# Mutating a minibinder against an SH3b domain-containing protein

The target is an SH3b domain-containing protein from Bacillota.

Target sequence: MNIVAINMSGKQLPVYDMDLNRIGTIYPYELFGLNYRAGGDGYAFFIVFRNSSGILIRDGMLIEPPAGALENAYKSKYRYGTVTIGGRTYSTFKMKRTENLYSVSGRKIGQVAAGQYVATVDDPSSGDTNPHWLQVYYARGTDGRWDSLAADGASYGFVNIGLEDGSMYNTVSCDGLWV

Starting binder sequence: MKDPKFEDKIFIIVIDGDEKAAYVFKKENVKDPDNIEDLAKLLKKYGLPFGVKSEEEFVEKFEIVEIKNGVIFIERK

In silico complex, binder last:
Amino acid sequence: MNIVAINMSGKQLPVYDMDLNRIGTIYPYELFGLNYRAGGDGYAFFIVFRNSSGILIRDGMLIEPPAGALENAYKSKYRYGTVTIGGRTYSTFKMKRTENLYSVSGRKIGQVAAGQYVATVDDPSSGDTNPHWLQVYYARGTDGRWDSLAADGASYGFVNIGLEDGSMYNTVSCDGLWV
Amino acid sequence: MKDPKFEDKIFIIVIDGDEKAAYVFKKENVKDPDNIEDLAKLLKKYGLPFGVKSEEEFVEKFEIVEIKNGVIFIERK
């Protein structure tokens, strides 16, 4: 099962390849893709992450990671805030980088800036159905108001969160914005 | 195995196409790393991967392809 995980352990997580060579690090509050396969006297997890050279690595392993290292990013209350708009509750994330914003028709409709908060799907029970694109309904303007991102017949737009291209690990952060 | 903290461990990595499962054991708990039947018994204790229902099915469908540096690689035939 694939989920977007966040490292809430407060510790750097060494990442290994299948030959057990050290190949990278997951820092505190960083997001990564998690494929859970566990067993034995201990356990190891296959992950997708971006290394320090910016290369996407698909078969990294976390080996016996500490508590809090594998929290579900969309269900972690500590990792993101919420906002209620029009009677619907949204999860909020802070953009780590400026990213292009696209409509459902693929048209560029603007940008969401580094440090800007976005409001996204409030029902994580459907799971992370699109590990590459974050559906964003609102962005928080500099005046603190939540501006609708509706375009082209949908109530949302998209930003690339980059599991496959690695940009997700640098695109949003879960530094605990509460709105 | 390059990291000394894994010197007392054996890893079993089972590969079925794009799917992978990893199991970690203390070396003392893996009696015969060359024996697919013994490995199947060991993995079944913690749950066989990929929906495999029995030791017999695992041995029929999978084989040891490499053992190196404390890692046992098992792949679908």

All structures and binding effects described here, however plausible, are computed rather than measured.

## Step 1: Ala21→Tyr

Ala21, in the binder's second strand, grazes target Arg37 and Phe46. Variant Ala21→Tyr is predicted to bind about as well as the parent sequence, meaning the best design so far, and is not kept. The ring only brushes target Ala38 and Phe46, so its bulk apparently adds little.

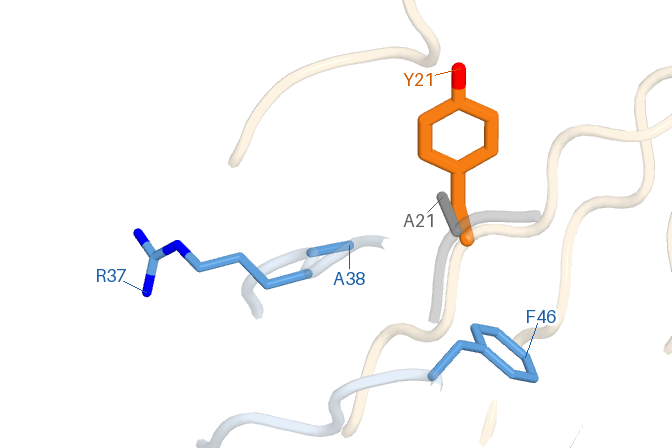
Ala21→Tyr, with the old side chain gray, the new one orange, and target Arg37, Ala38 and Phe46 blue. Only one of the repeated predictions is pictured each time, with dashes for its possible hydrogen bonds; some don't hold up in repeat predictions, and the text doesn't count them.

## Step 2: Glu19→Asp

Glu19, on the same strand, just reaches target Arg37. The Glu19→Asp variant is modelled as roughly equal to the parent sequence, which stays. The shorter acid has no stable target contact, suggesting that the original touch matters little here.

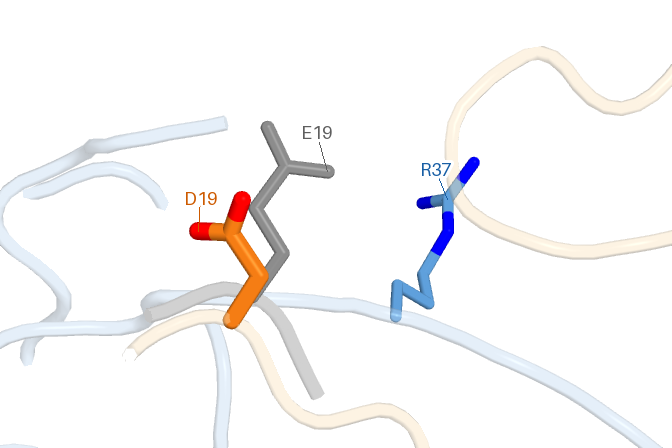
Glu19→Asp, shown with target Arg37.

## Step 3: Met1→Ala, Lys2→His and Ala22→Lys

In the binder's N-terminal loop, Met1 grazes target Leu20, and Lys2 grazes Leu20 and Asn21. Second-strand Ala22 rests against target Phe46. When all three mutations are applied, binding is expected to weaken, so they are dropped. No reliable bound structure emerges. A charge beside the aromatic ring may be costly, but no mutation is tested alone.

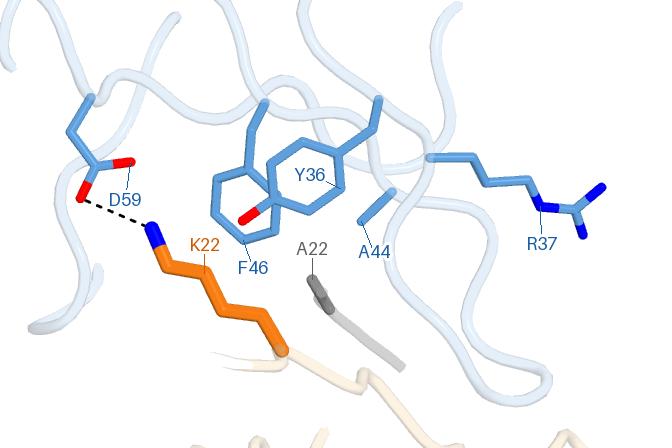
Ala22→Lys, shown with target Tyr36, Arg37, Ala44, Phe46 and Asp59.

## Step 4: Ala21→Pro

Binder Ala21 lightly touches target Arg37 and Phe46. Variant Ala21→Pro is predicted to be a severely compromised binder and is discarded. It cannot be placed confidently on the target. Proline lacks an amide hydrogen and restricts the backbone, so it probably distorts the strand that pairs with the target.

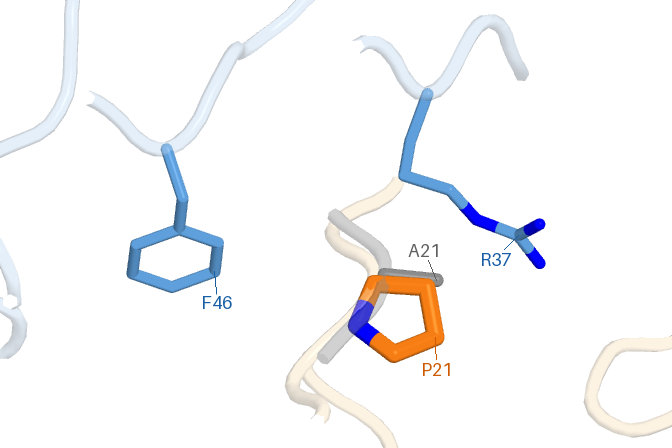
Ala21→Pro, shown with target Arg37 and Phe46.

## Step 5: Ala22→Leu

Binder Ala22 offers only a methyl group to target Phe46. The Ala22→Leu variant is computed to bind better than the parent sequence and replaces it. Leucine lies against target Ala44, Phe45, Phe46 and Met61, and forms a backbone hydrogen bond with Gly39. Filling this hydrophobic patch likely outweighs the contact lost between binder Ile13 and target Met61.

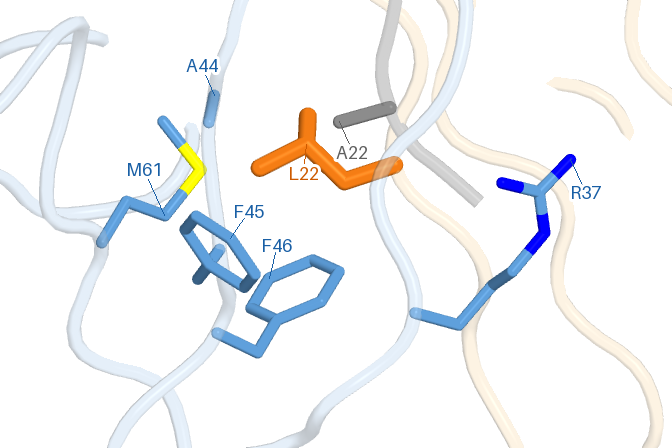
Ala22→Leu, shown with target Arg37, Ala44, Phe45, Phe46 and Met61.

## Step 6: Met1→Asn

The backbone of binder Met1 now hydrogen-bonds to target Asn21. With Met1→Asn, predicted binding persists essentially unchanged, and methionine stays. Asparagine makes no lasting contact, so this terminal bond seems dispensable.

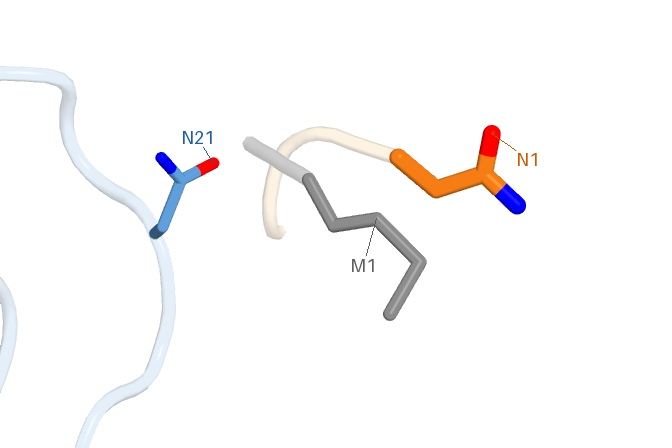
Met1→Asn, shown with target Asn21.

## Step 7: Phe25→Leu

Phe25, in the binder's second strand, covers target loop residues Gly40 and Asp41. Variant Phe25→Leu behaves as a compromised binder in the prediction and is rejected. Leucine retains only the Gly40 contact. A flat ring probably covers this exposed backbone better than a branched side chain can.

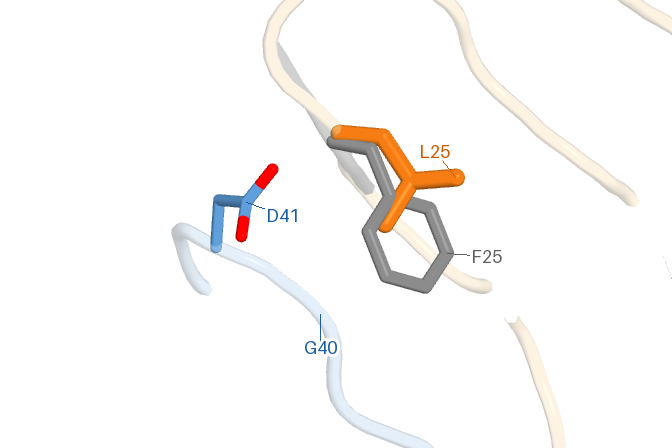
Phe25→Leu, shown with target Gly40 and Asp41.

## Step 8: Val24→Leu

Binder Val24 pairs its backbone with target Gly39, Asp41 and Gly42, and touches Gly42, Tyr43 and Ala44. The Val24→Leu variant is a better predicted binder and becomes the parent sequence. Leucine preserves these interactions and also reaches target Glu64, so its extra length plausibly improves packing without disturbing the backbone.

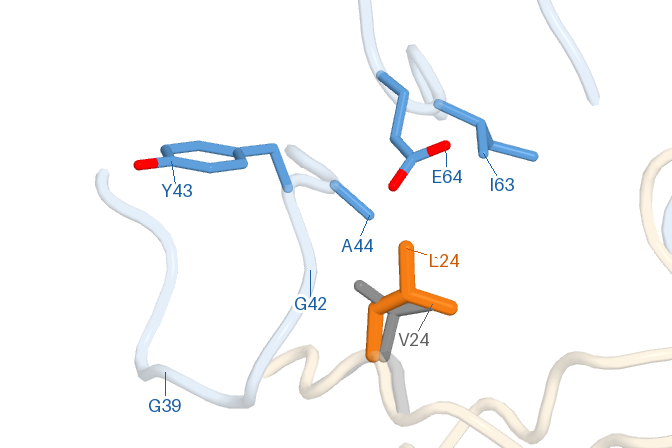
Val24→Leu, shown with target Gly39, Gly42, Tyr43, Ala44, Ile63 and Glu64.

## Step 9: Tyr23→Phe

Tyr23, between the binder's new leucines, lies against target Ala38 and Gly39. When Tyr23→Phe removes its hydroxyl, binding is expected to weaken sharply, and the mutation is set aside. The ring loses target Ala38, while Tyr46 in the binder's helix loses target Gly39. Looser coverage of the loop may contribute, though it hardly explains so large an effect.

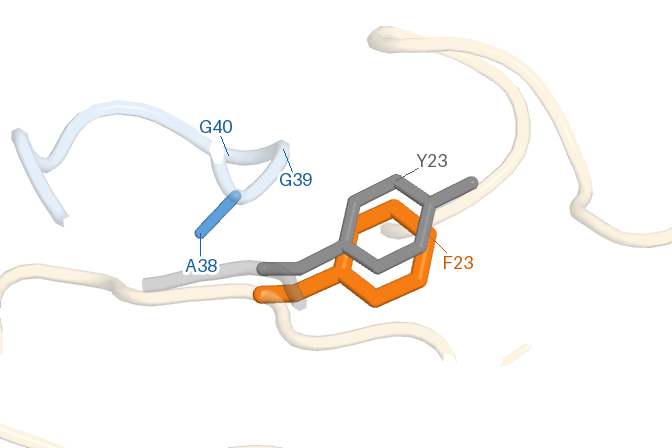
Tyr23→Phe, shown with target Ala38, Gly39 and Gly40.

## Step 10: Ile74→Leu

Ile74, in the binder's fourth strand, has no persistent target contact. Variant Ile74→Leu is modelled as equivalent to the parent sequence and is not adopted. Leucine also stays clear of the target, which probably explains the tolerance.

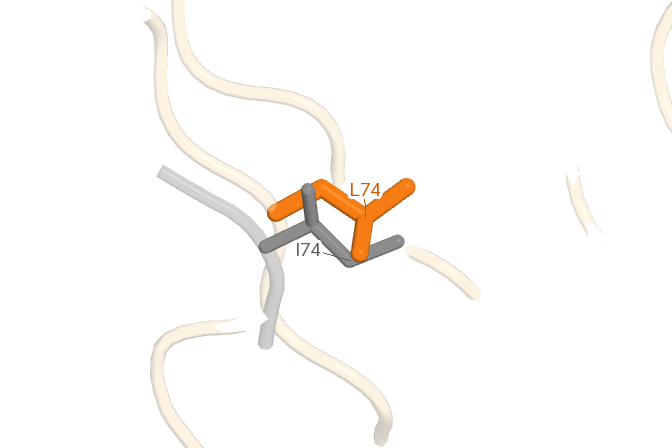
Ile74→Leu, with no target residue near enough to draw.

## Step 11: Ala21→Tyr, Tyr23→Phe and Glu66→Arg

Binder Ala21 brushes target Ala38 and Phe46, binder Tyr23 covers target Ala38 and Gly39, and Glu66, in the binder's third strand, has no steady partner. The triple variant is predicted to bind better than the parent sequence, and all three mutations carry forward.

Tyr21 lies against target Arg37 and Ala38, Phe23 keeps Gly39, and Arg66 takes over from binder Lys68 in a salt bridge with target Asp19. Target Arg37 also gains a salt bridge with binder Glu19 and a backbone hydrogen bond with binder Leu22. Neither aromatic mutation helps alone in earlier steps, so the gain may come from their combination, from Arg66, or both.

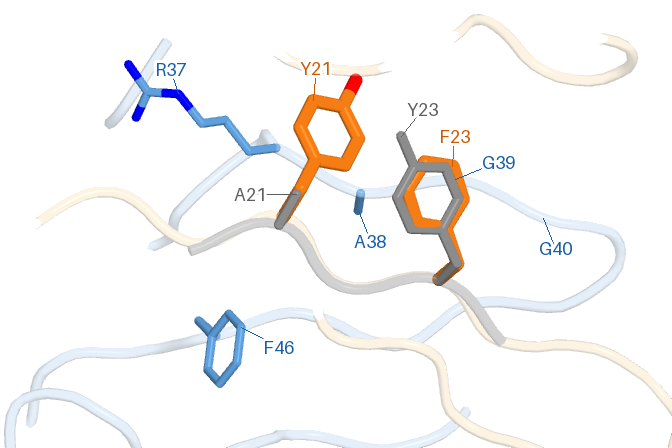
Ala21→Tyr and Tyr23→Phe, shown with target Arg37, Ala38, Gly39, Gly40 and Phe46.

## Step 12: Phe23→Tyr

Binder Phe23 rests on target Gly39. When Phe23→Tyr restores the hydroxyl, predicted binding weakens, so phenylalanine stays. Tyrosine still touches Gly39, but binder Tyr21 loses target Ala38. The preference is the reverse of step 9, perhaps because the two tyrosines compete for room near Ala38.

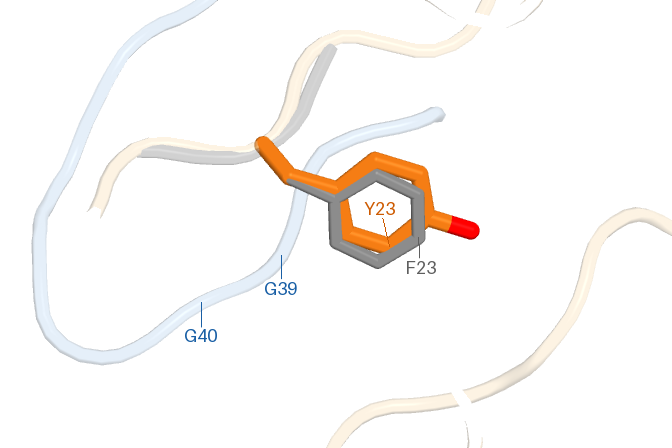
Phe23→Tyr, shown with target Gly39 and Gly40.

## Step 13: Met1→Asn, Lys9→Arg and Phe25→Gln

Binder Met1 grazes target Asn21, first-strand Lys9 forms a salt bridge with target Glu64, and Phe25 covers target Gly40 and Asp41. The combined variant is computed to be a greatly compromised binder and is dropped. Asn1 has no stable contact, Arg9 keeps the bridge, and Gln25 only skims the loop. Binder Leu24 also loses its bond to target Gly42 and its contact with Tyr43. Step 7 makes the missing ring the likeliest cause, although it is not isolated here.

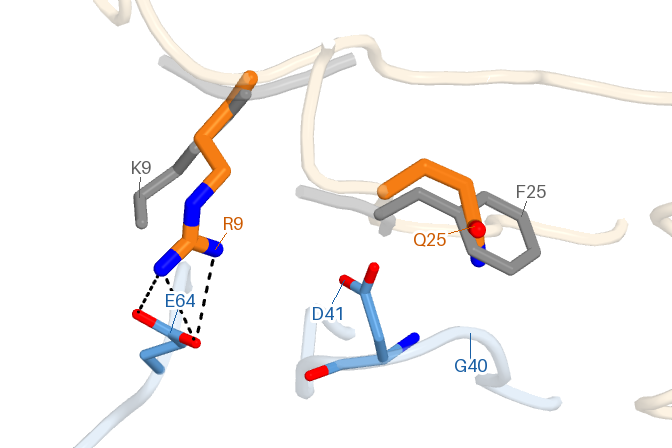
Phe25→Gln and Lys9→Arg, shown with target Gly40, Asp41 and Glu64.

## Step 14: Lys5→Tyr

Lys5, in the binder's N-terminal loop, makes glancing contact with target Tyr16. The Lys5→Tyr variant is a worse predicted binder than the parent sequence, which stands. Tyrosine hydrogen-bonds to target Glu64, and binder Lys9 loses its salt bridge there, possibly a poor exchange. Binder Lys20 and Tyr21 also lose some packing.

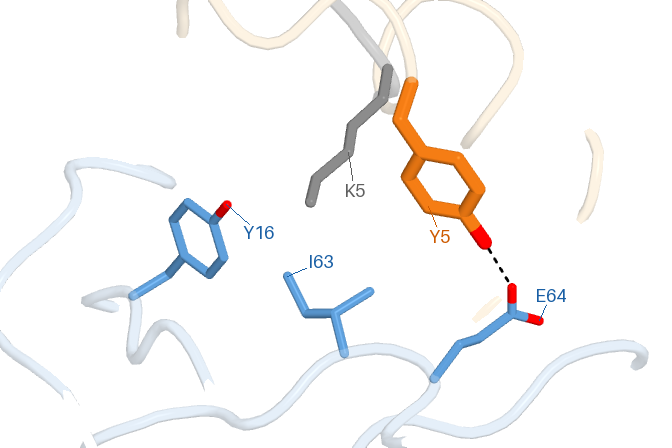
Lys5→Tyr, shown with target Tyr16, Ile63 and Glu64.

## Step 15: Leu22→Ala

Binder Leu22 covers target Ala44, Phe45, Phe46 and Met61, and pairs with the backbone of Arg37 and Gly39. When Leu22→Ala is applied, binding is expected to weaken greatly, so leucine remains. Alanine keeps only the Phe46 contact and Gly39 bond, and binder Glu19 loses its bridge to target Arg37. With step 5, this suggests that leucine anchors the strand.

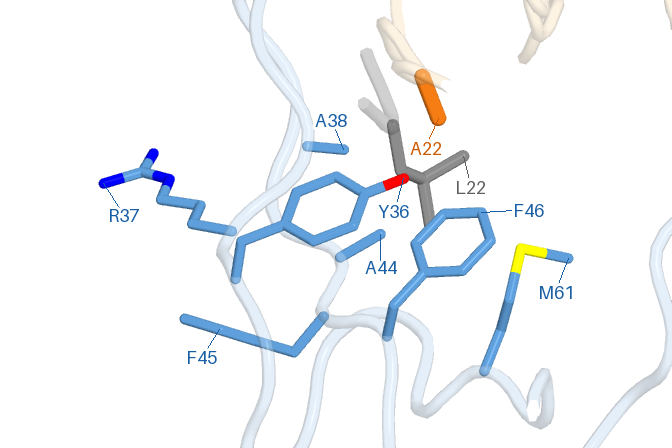
Leu22→Ala, shown with target residues including Arg37, Ala44, Phe45, Phe46 and Met61.

## Step 16: Phe6→Tyr

Binder loop residue Phe6 nestles against target Tyr16, Leu20 and Ile63. Variant Phe6→Tyr is predicted to match the parent sequence and is not kept. Tyrosine loses Leu20 but holds the other two, so the ring apparently does much the same job with a hydroxyl attached.

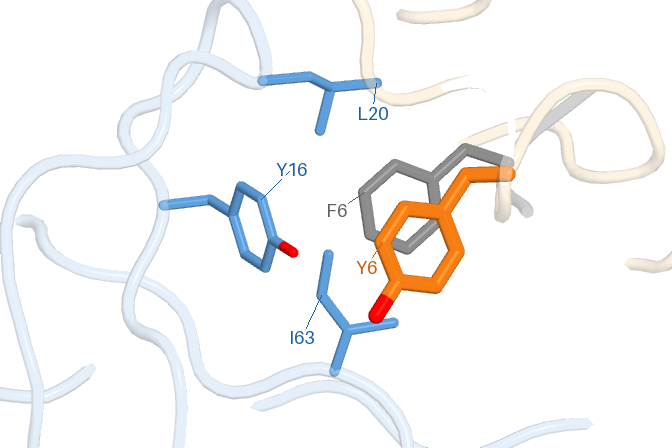
Phe6→Tyr, shown with target Tyr16, Leu20 and Ile63.

## Step 17: Phe6→Glu, Leu24→His and Val71→Arg

Binder Phe6 contacts target Tyr16, Leu20 and Ile63. Binder Leu24 pairs with the target's glycine-rich loop and touches Gly42, Tyr43, Ala44 and Glu64, while fourth-strand Val71 meets target Leu20. The triple variant is modelled as a far worse binder than the parent sequence and is rejected.

Glu6 makes no steady contact. His24 keeps the backbone pairing but trades packing against target Tyr43 for a hydrogen bond. Arg71 engages target Met18 and Asp19, while binder Lys20 and Phe73 lose the former and Arg66 loses the latter. The new polar bonds probably cannot repay the lost hydrophobic packing, though each mutation's share is unknown.

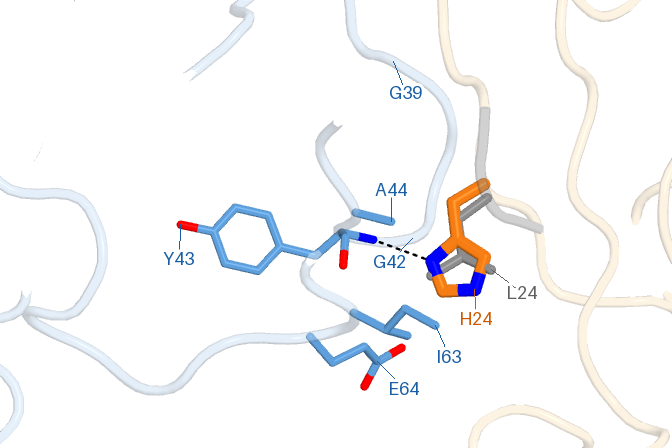
Leu24→His, shown with target Gly39, Gly42, Tyr43, Ala44, Ile63 and Glu64.

## The final design

The best design comes from step 11 and carries Ala21→Tyr, Ala22→Leu, Tyr23→Phe, Val24→Leu and Glu66→Arg. It is predicted to bind far better than the starting design, with a confidently modelled interface.

Final binder sequence: MKDPKFEDKIFIIVIDGDEKYLFLFKKENVKDPDNIEDLAKLLKKYGLPFGVKSEEEFVEKFEIVRIKNGVIFIERK

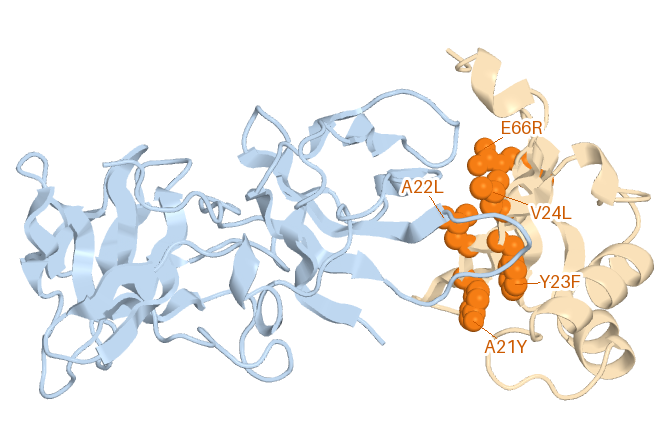
The final complex, with the target pale blue, the binder pale orange and the mutated side chains as orange spheres.

## What this target wants

The predictions favor a binder strand whose backbone pairs with the target loop from Arg37 to Gly42. Leucine is preferred over alanine at binder position 22, against the patch around target Phe46 and Met61, and over valine at 24. Phenylalanine at 25 suits the backbone of target Gly40 and Asp41. Binder position 23 depends on context, favoring phenylalanine alongside Tyr21 and Arg66 but tyrosine alongside Ala21 and Glu66.

Around this strand, the favored design sets an aromatic ring at position 6 and nonpolar residues at 11, 13, 71 and 73 against the surface formed by target Tyr16, Met18, Leu20 and Ile63. Binder Lys9, Glu19, Lys20 and Arg66 complement target Glu64, Arg37, Asp59 and Asp19, respectively, although the worth of each salt bridge is unresolved.

The predictions argue against proline in the pairing strand, a small side chain at binder position 22, loss of the ring at 25, tyrosine at 5, and replacing several hydrophobic contacts with polar or charged ones.